# Designing a minibinder for proteasome subunit beta

The target was proteasome subunit beta from Neopterygii.

Target sequence: MLEESTESEWQSEVKTGTTIIAVEFNGGVVLGSDSRVSAGETVVNRVMNKLSLLHDKIYCALSGSAADAQTIAEMVNYQLDVHSIEIGEDPQVRSAATLVKNISYKYKEELSAHLIVAGWDRRGGGQVFVTLNGLLSRQPFAVGGSGSSYVYGFVDAEYQKGMSKEDCQQFVVNTISLAMSRDGSSGGVAYLVTIDEKGAEEKCILGNELPTFYDQ

Starting binder: GEEERRRLLRELERRARRILEGFREFFRVIHRMLRGDDDEEEIDREFRRLIDRLPPGALPPILFAAAFRRMEENFPEELTEERLRRLLRRIQ

This is the structural model for those sequences.
């Protein structure tokens, strides 16, 4: 009688290899992400939007299980919708970030360590919040996901406090493009969301329209 | 129309009542968390205590049921057919 190891029946995990970023500018924030989803080394989706709407002027970037990230975003969206109706005004970015932090605790084994929530509210203007190990921190910018390790030097060299909206958008595009050129787990198209007092603007930038890094 | 809306509402009321009989504390904790008036560490600890007691997969239907109940009790006119259909998919 032959015995065969059940471990020969390997299953590919579906994971988001990820570059995510959010940056404050004078008047708002820009969020950005790549779009690649992989199972093991196989790319299973090249156009996954990893930036999720939480409310009209609040978005998040979550990395890890795509299904769990989408579920968290939907739960938070419904809670914020109800909250805004109850108080008669738009939710604060910090309130959204706190809710994401606490809900994501249940999913901590399925998500990356850094989760980003960013948006605009009347009290604080453009705001970026990042979670790390259950702690919430306000930052002028945050990068996360596997691609972040390839861009730290670029971000340190190129970030300028007080950027204009257009400079911030270009900075985010350049950062994502560099990560996609260097990180095999990041790829696809770049998704951007720009949020200011007037609302949110979503943009998708195709791979052939991204900056090229030819020295490599 | 309105007849379909009332049908969806009755179904959601039945499902939400069943779910929330055991989890009413989530209403209060979510409300306090979003308001931001209270001690954040205490609220975080209380919320995590509630989460730690949940069976696998229970958190989404609880949160959607809590949102439905808050809207039903205070702003029933906001429960449009579209919103009810979205909630019904998430409250089992």

All structures and outcomes here were computed, not measured, with each effect judged from a predicted interface.

## Around the target's Glu74 to Glu86 stretch

The first variant carried Phe75→Tyr, at a binder loop residue that packed against the target's Ile85 and Glu86. It was likely a far poorer binder than the starting design. No reliable pose emerged; perhaps the added hydroxyl found no room or partner.

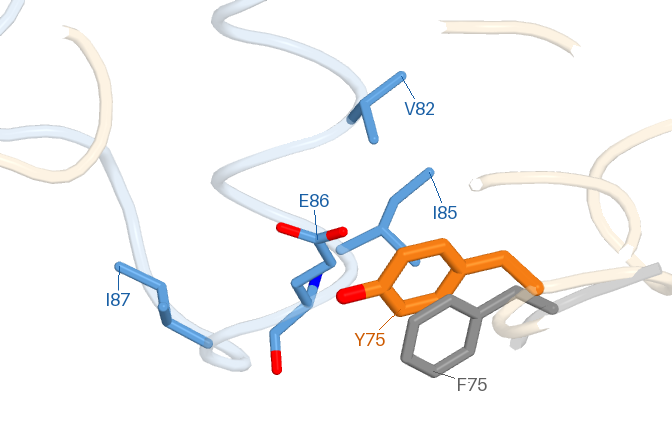
Phe75→Tyr overlaid on the earlier pose near the target's Ile85 and Glu86, with the old side chain gray, the new one orange and target residues blue. Each close-up shows one of several predicted models, with close polar atoms joined by dashes; the text follows the consensus of the predictions, so the two can differ.

Next came Arg35→Lys + Phe47→Lys + Leu63→Ala. Arg35 had grazed the target's His83, Phe47 lay against its Asn102 and Ile103, and Leu63 against its Met75 and Ile103. The starting design was predicted to remain much the better binder. The variant could not be placed confidently, plausibly because it stripped hydrophobic cover from Ile103, though no edit was isolated.

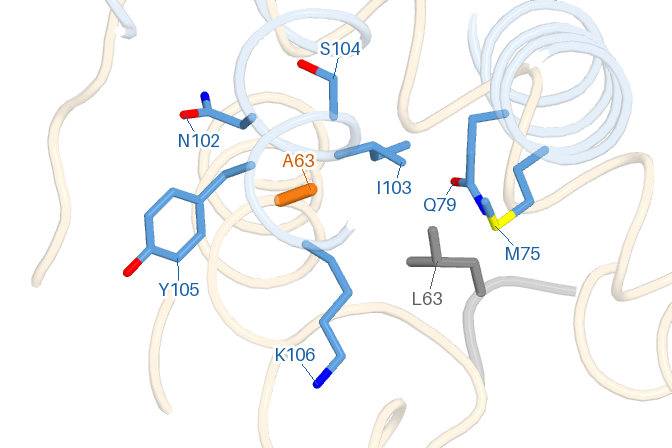
Leu63→Ala overlaid on the earlier pose near the target's Met75, Gln79 and Ile103.

Arg90→Tyr replaced a helix 5 residue salt-bridged to the target's Glu74. Predicted binding was much weaker, with no dependable pose. A neutral ring presumably could not replace that charge pairing.

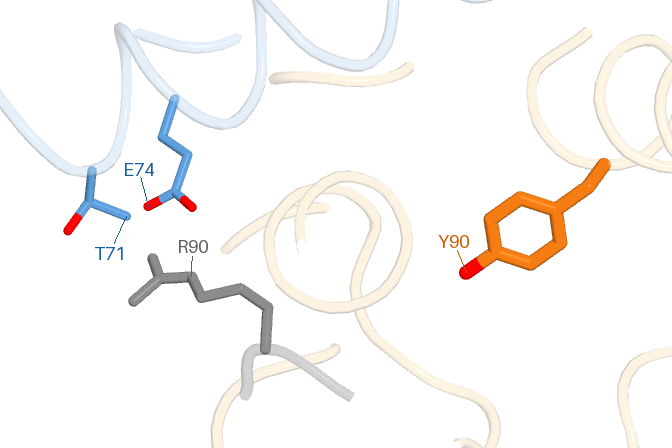
Arg90→Tyr overlaid on the earlier pose beside the target's Thr71 and Glu74.

## Helix 3 and its neighbours

In Asp44→Tyr + Pro60→Ala, the aspartate had formed a salt bridge with the target's Lys101 and a hydrogen bond with its Asn102, while the proline touched its Thr71 and Met75. The modelled grip was about as firm as before. Tyr44 packed on Asn102, Ala60 kept Met75, and the binder's Arg83 gained a salt bridge to the target's Asp81. Such gains may have offset the losses, and the edits were not kept.

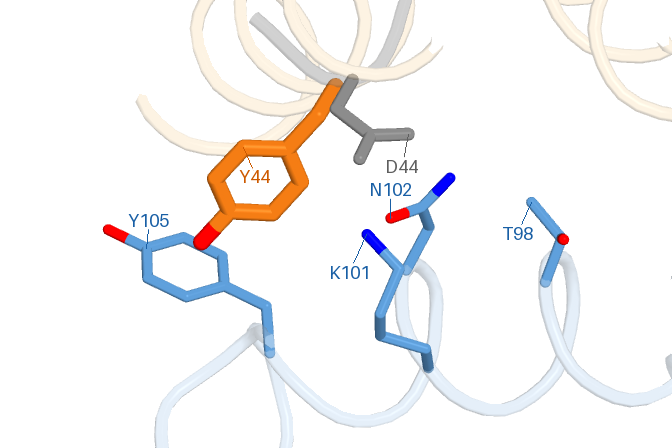
Asp44→Tyr beside the target's Lys101 and Asn102.

Asp52→Glu lengthened a side chain that packed against and hydrogen-bonded to the target's Tyr105. This was likely on par with the starting design, which stayed in place. Glu52 only brushed Tyr105 and Lys106, but the binder's Ile51 gained a backbone hydrogen bond to Lys106, possibly compensating.

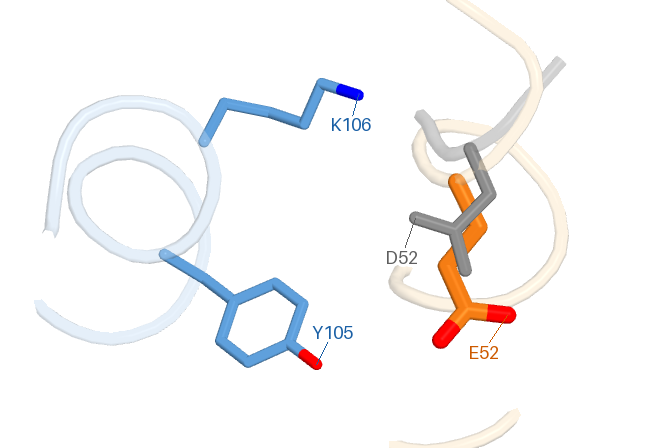
Asp52→Glu beside the target's Tyr105 and Lys106.

## Around the target's Tyr78 and His83

Arg86→Gly removed a side chain that hydrogen-bonded to the target's Asn77 and Tyr78 and lay against the latter's ring. The starting design was expected to outperform it by far. No trustworthy pose was found; glycine probably both forfeited those contacts and loosened helix 5.

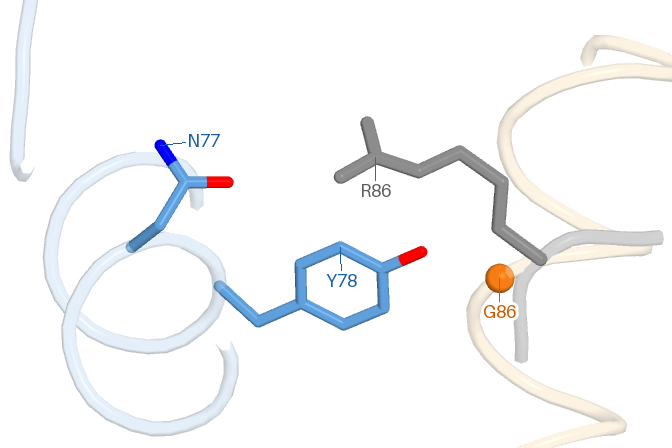
Arg86→Gly overlaid on the earlier pose near the target's Asn77 and Tyr78.

Arg35→Tyr changed the helix 2 residue that had only skimmed the target's His83. The variant was predicted to bind far less strongly and had no convincing pose. So faint a contact did not explain the result.

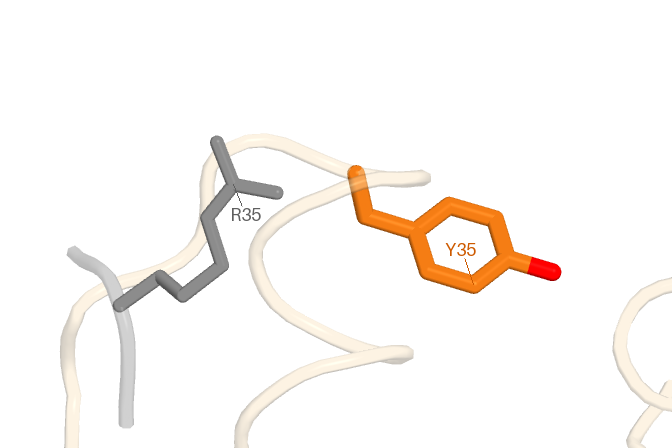
Arg35→Tyr overlaid on the earlier pose, with no target residue near enough to draw.

Met33→Val + Arg48→Ser + Phe64→His followed. On the target, Met33 had covered Thr98, Leu99 and Asn102; Arg48 had reached Tyr105 and the Gly134 backbone; and Phe64 had rested on Glu74, Met75 and Tyr78. The predicted grip was far looser, and the placement uncertain. Smaller or more polar side chains probably eroded the packing, but the blame could not be divided.

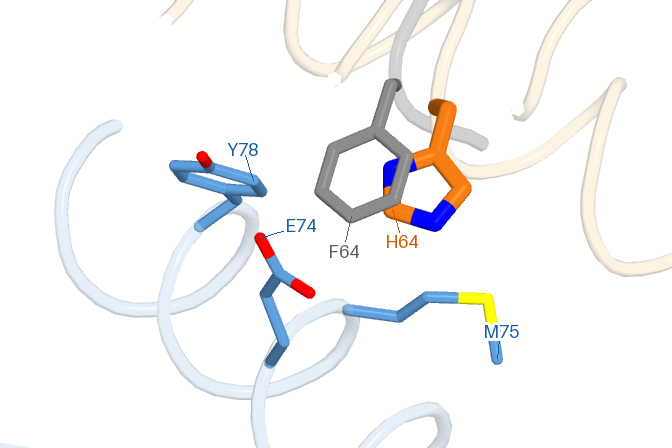
Phe64→His beside the target's Glu74, Met75 and Tyr78.

## Along helix 4

Leu63→Met altered the residue that packed on the target's Met75 and Ile103 and made a backbone hydrogen bond with its Gln79. This was likely a better binder, and it became the best design so far. Methionine kept those contacts and added packing against Gln79, suggesting that a longer, flexible hydrophobic chain fitted the site better.

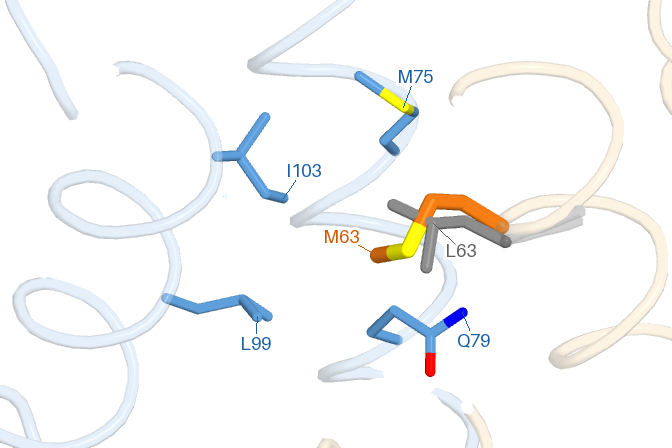
Leu63→Met among the target's Met75, Gln79, Leu99 and Ile103.

Phe68→Tyr + Asn74→Arg came next. Phe68 had no persistent target contact, and Asn74 barely reached the target's Glu86. The pair was predicted to outperform the best design so far and was carried forward. Neither new residue touched the target steadily, so contacts left the gain unexplained, although arginine near Glu86 might have helped electrostatically.

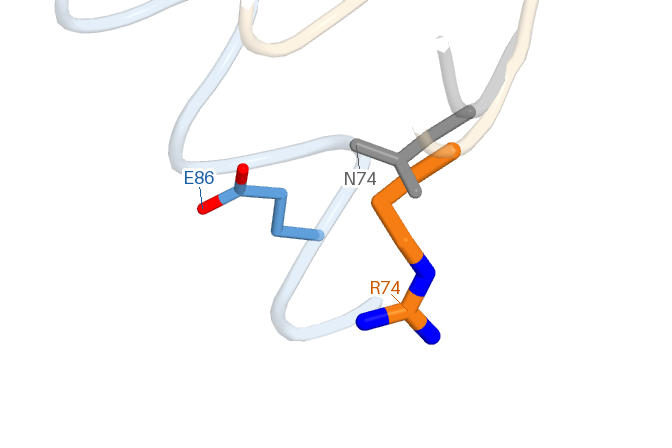
Asn74→Arg near the target's Glu86.

Glu73→Gly changed another binder residue without a lasting target contact. Computed binding was far weaker, with no reliable pose. Glycine may have destabilised helix 4, which carried much of the interface.

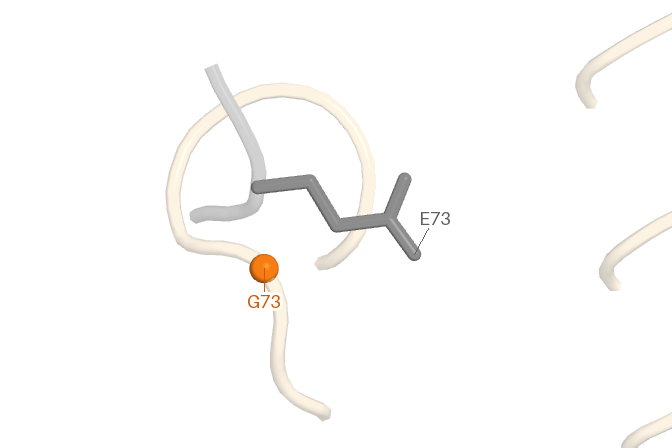
Glu73→Gly, with no target residue near enough to draw.

Met71→Gly removed a binder side chain that packed on the target's Val82. The modelled grip was less firm than that of the best design so far. Gly71 made no steady contact, though the binder's Arg70 picked up the target's His83. Lost hydrophobic packing and a more flexible helix were both plausible causes.

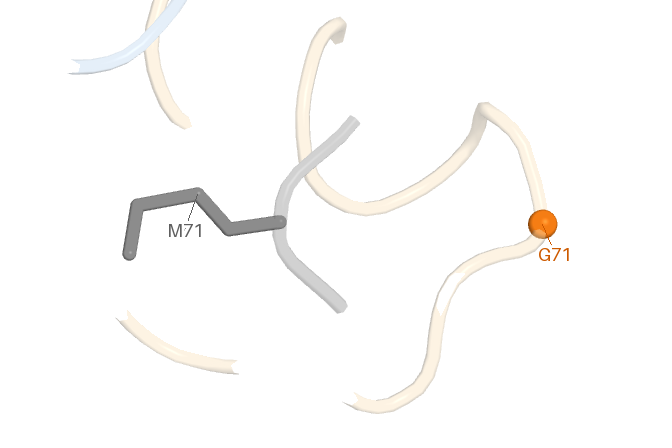
Met71→Gly with the old binder overlaid on the new pose and no target residue near enough to draw.

## Across the binding face

Asp44→Ser + Met63→Leu + Arg90→Glu changed the binder's partners for the target's Lys101 and Asn102, its Met75, Gln79 and Ile103, and its Glu74, respectively. This was likely a far poorer binder. Ser44 kept only the Asn102 hydrogen bond, Leu63 lost the Gln79 packing, and Glu90 sat close to the like-charged Glu74. Repulsion probably compounded a return to the less favoured leucine.

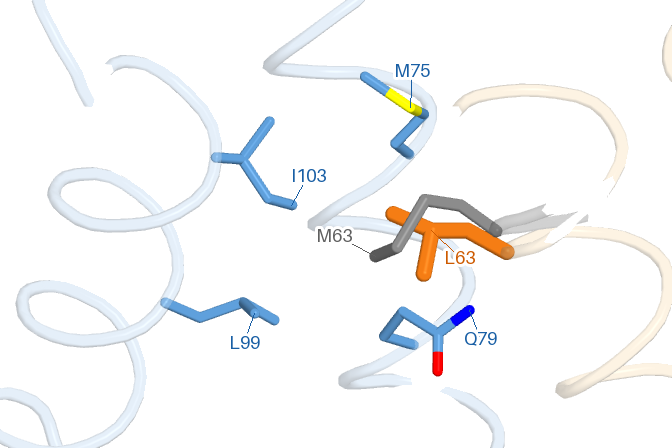
Met63→Leu among the target's Met75, Gln79, Leu99 and Ile103.

Asp44→Ser + Glu78→Asn again replaced the aspartate paired with the target's Lys101, along with a binder loop residue resting on the target's Ile85. The best design so far was predicted to stay well ahead. Ser44 hydrogen-bonded to Lys101 and Asn102, while Asn78 hardly reached Ile85. The binder's Pro60 and Phe64 also lost packing, hinting at a shift of helix 4 that could not be pinned on either edit.

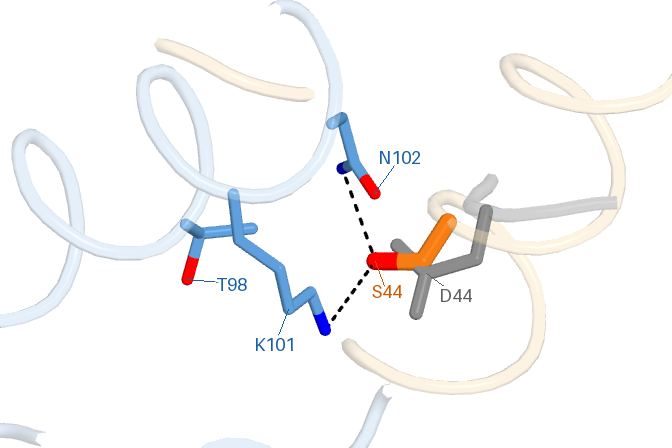
Asp44→Ser beside the target's Thr98, Lys101 and Asn102.

In Leu34→Asp + Arg35→Lys + Asp52→Ala, Leu34 had packed on the target's His83 and made a backbone hydrogen bond with its Ser95, Arg35 had no steady contact, and Asp52 had held the target's Tyr105. Predicted binding was much weaker, without a credible pose. A charge at a hydrophobic packing position was one suspect, but the other edits could have contributed.

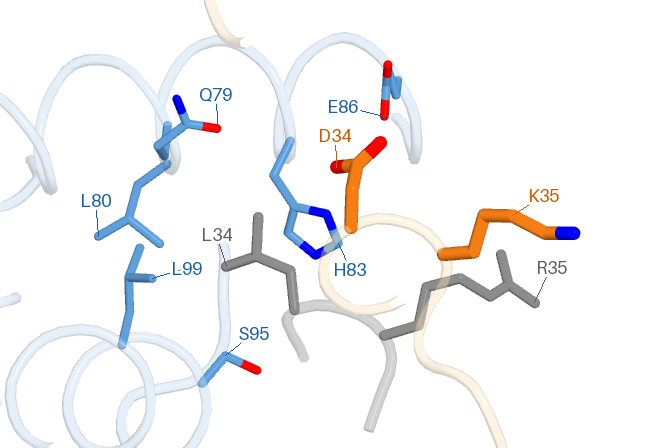
Leu34→Asp + Arg35→Lys overlaid on the earlier pose near the target's His83, Ser95 and Leu99.

Ile43→Val + Ile51→Val + Phe75→Val shrank three binder side chains. Ile43 had no steady contact, Ile51 packed on the target's Tyr105 and Lys106, and Phe75 on its Ile85 and Glu86. The modelled grip was firmer, and all three edits were kept. Val51 retained Tyr105 and made a backbone hydrogen bond with Lys106, while Val75 retained Ile85. The binder's Arg74 now packed on Glu86, and its Arg83 formed a salt bridge with Asp81. Less bulk may have allowed closer seating, consistent with the earlier Tyr75 result, though no single edit could be credited.

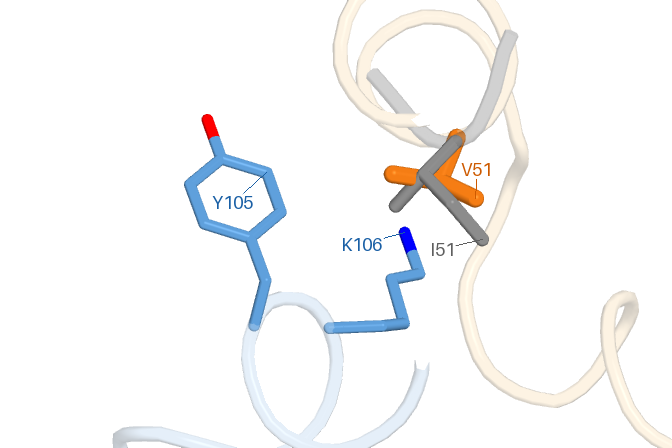
Ile51→Val beside the target's Tyr105 and Lys106.

Leu9→Phe + Asp44→Ser combined a helix 1 position lacking steady target contact with the aspartate that engaged the target's Lys101 and Asn102. This was likely a poorer binder than the best design so far. Phe9 reached the target's Tyr78, but Ser44 lost the salt bridge, and the binder's Val51 and Arg48 lost their holds on Tyr105, Lys106 and Gly134. Helix 3 may have been less well anchored.

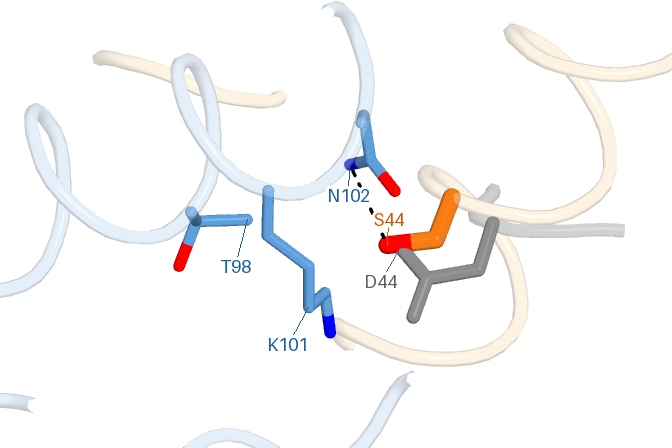
Asp44→Ser near the target's Thr98, Lys101 and Asn102.

## What the target wants

The best design overall carried Ile43→Val + Ile51→Val + Leu63→Met + Phe68→Tyr + Asn74→Arg + Phe75→Val. It had a confidently modelled interface and was predicted to bind far better than the start.

Final binder: GEEERRRLLRELERRARRILEGFREFFRVIHRMLRGDDDEEEVDREFRRLVDRLPPGALPPIMFAAAYRRMEERVPEELTEERLRRLLRRIQ

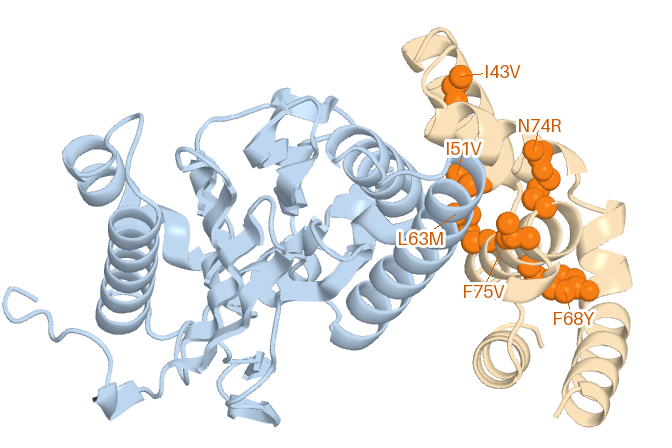
The final complex, with the target pale blue, the binder pale orange and the changed side chains as orange spheres.

The predictions favoured a hydrophobic centre. The binder's Met33, Leu34, Phe47, Met63 and Phe64 covered the target's Met75, Tyr78, Leu99 and Ile103, and its Met71 covered Val82. Methionine at 63 was the only gain traced to a single edit. Compact valines at 51 and 75 suited the target's Tyr105 and Ile85, at least in combination with Val43.

Around that centre, the predictions favoured complementary charge: the binder's Arg86 and Arg90 against the target's Glu74, Arg70 and Arg74 against Glu86, Arg83 against Asp81, and Glu40 and Asp44 facing Arg94 and Lys101. The Asp44 salt bridge did not seem indispensable, since a variant with tyrosine there held level, but every variant with serine fell behind.

The predictions argued against glycine in helices 4 and 5, tyrosine at binder positions 35, 75 or 90, an acid facing the target's Glu74, and combinations that made the hydrophobic centre smaller or more polar. Even binder residues with little or no target contact, such as Arg35 and Glu73, could not be assumed free to change.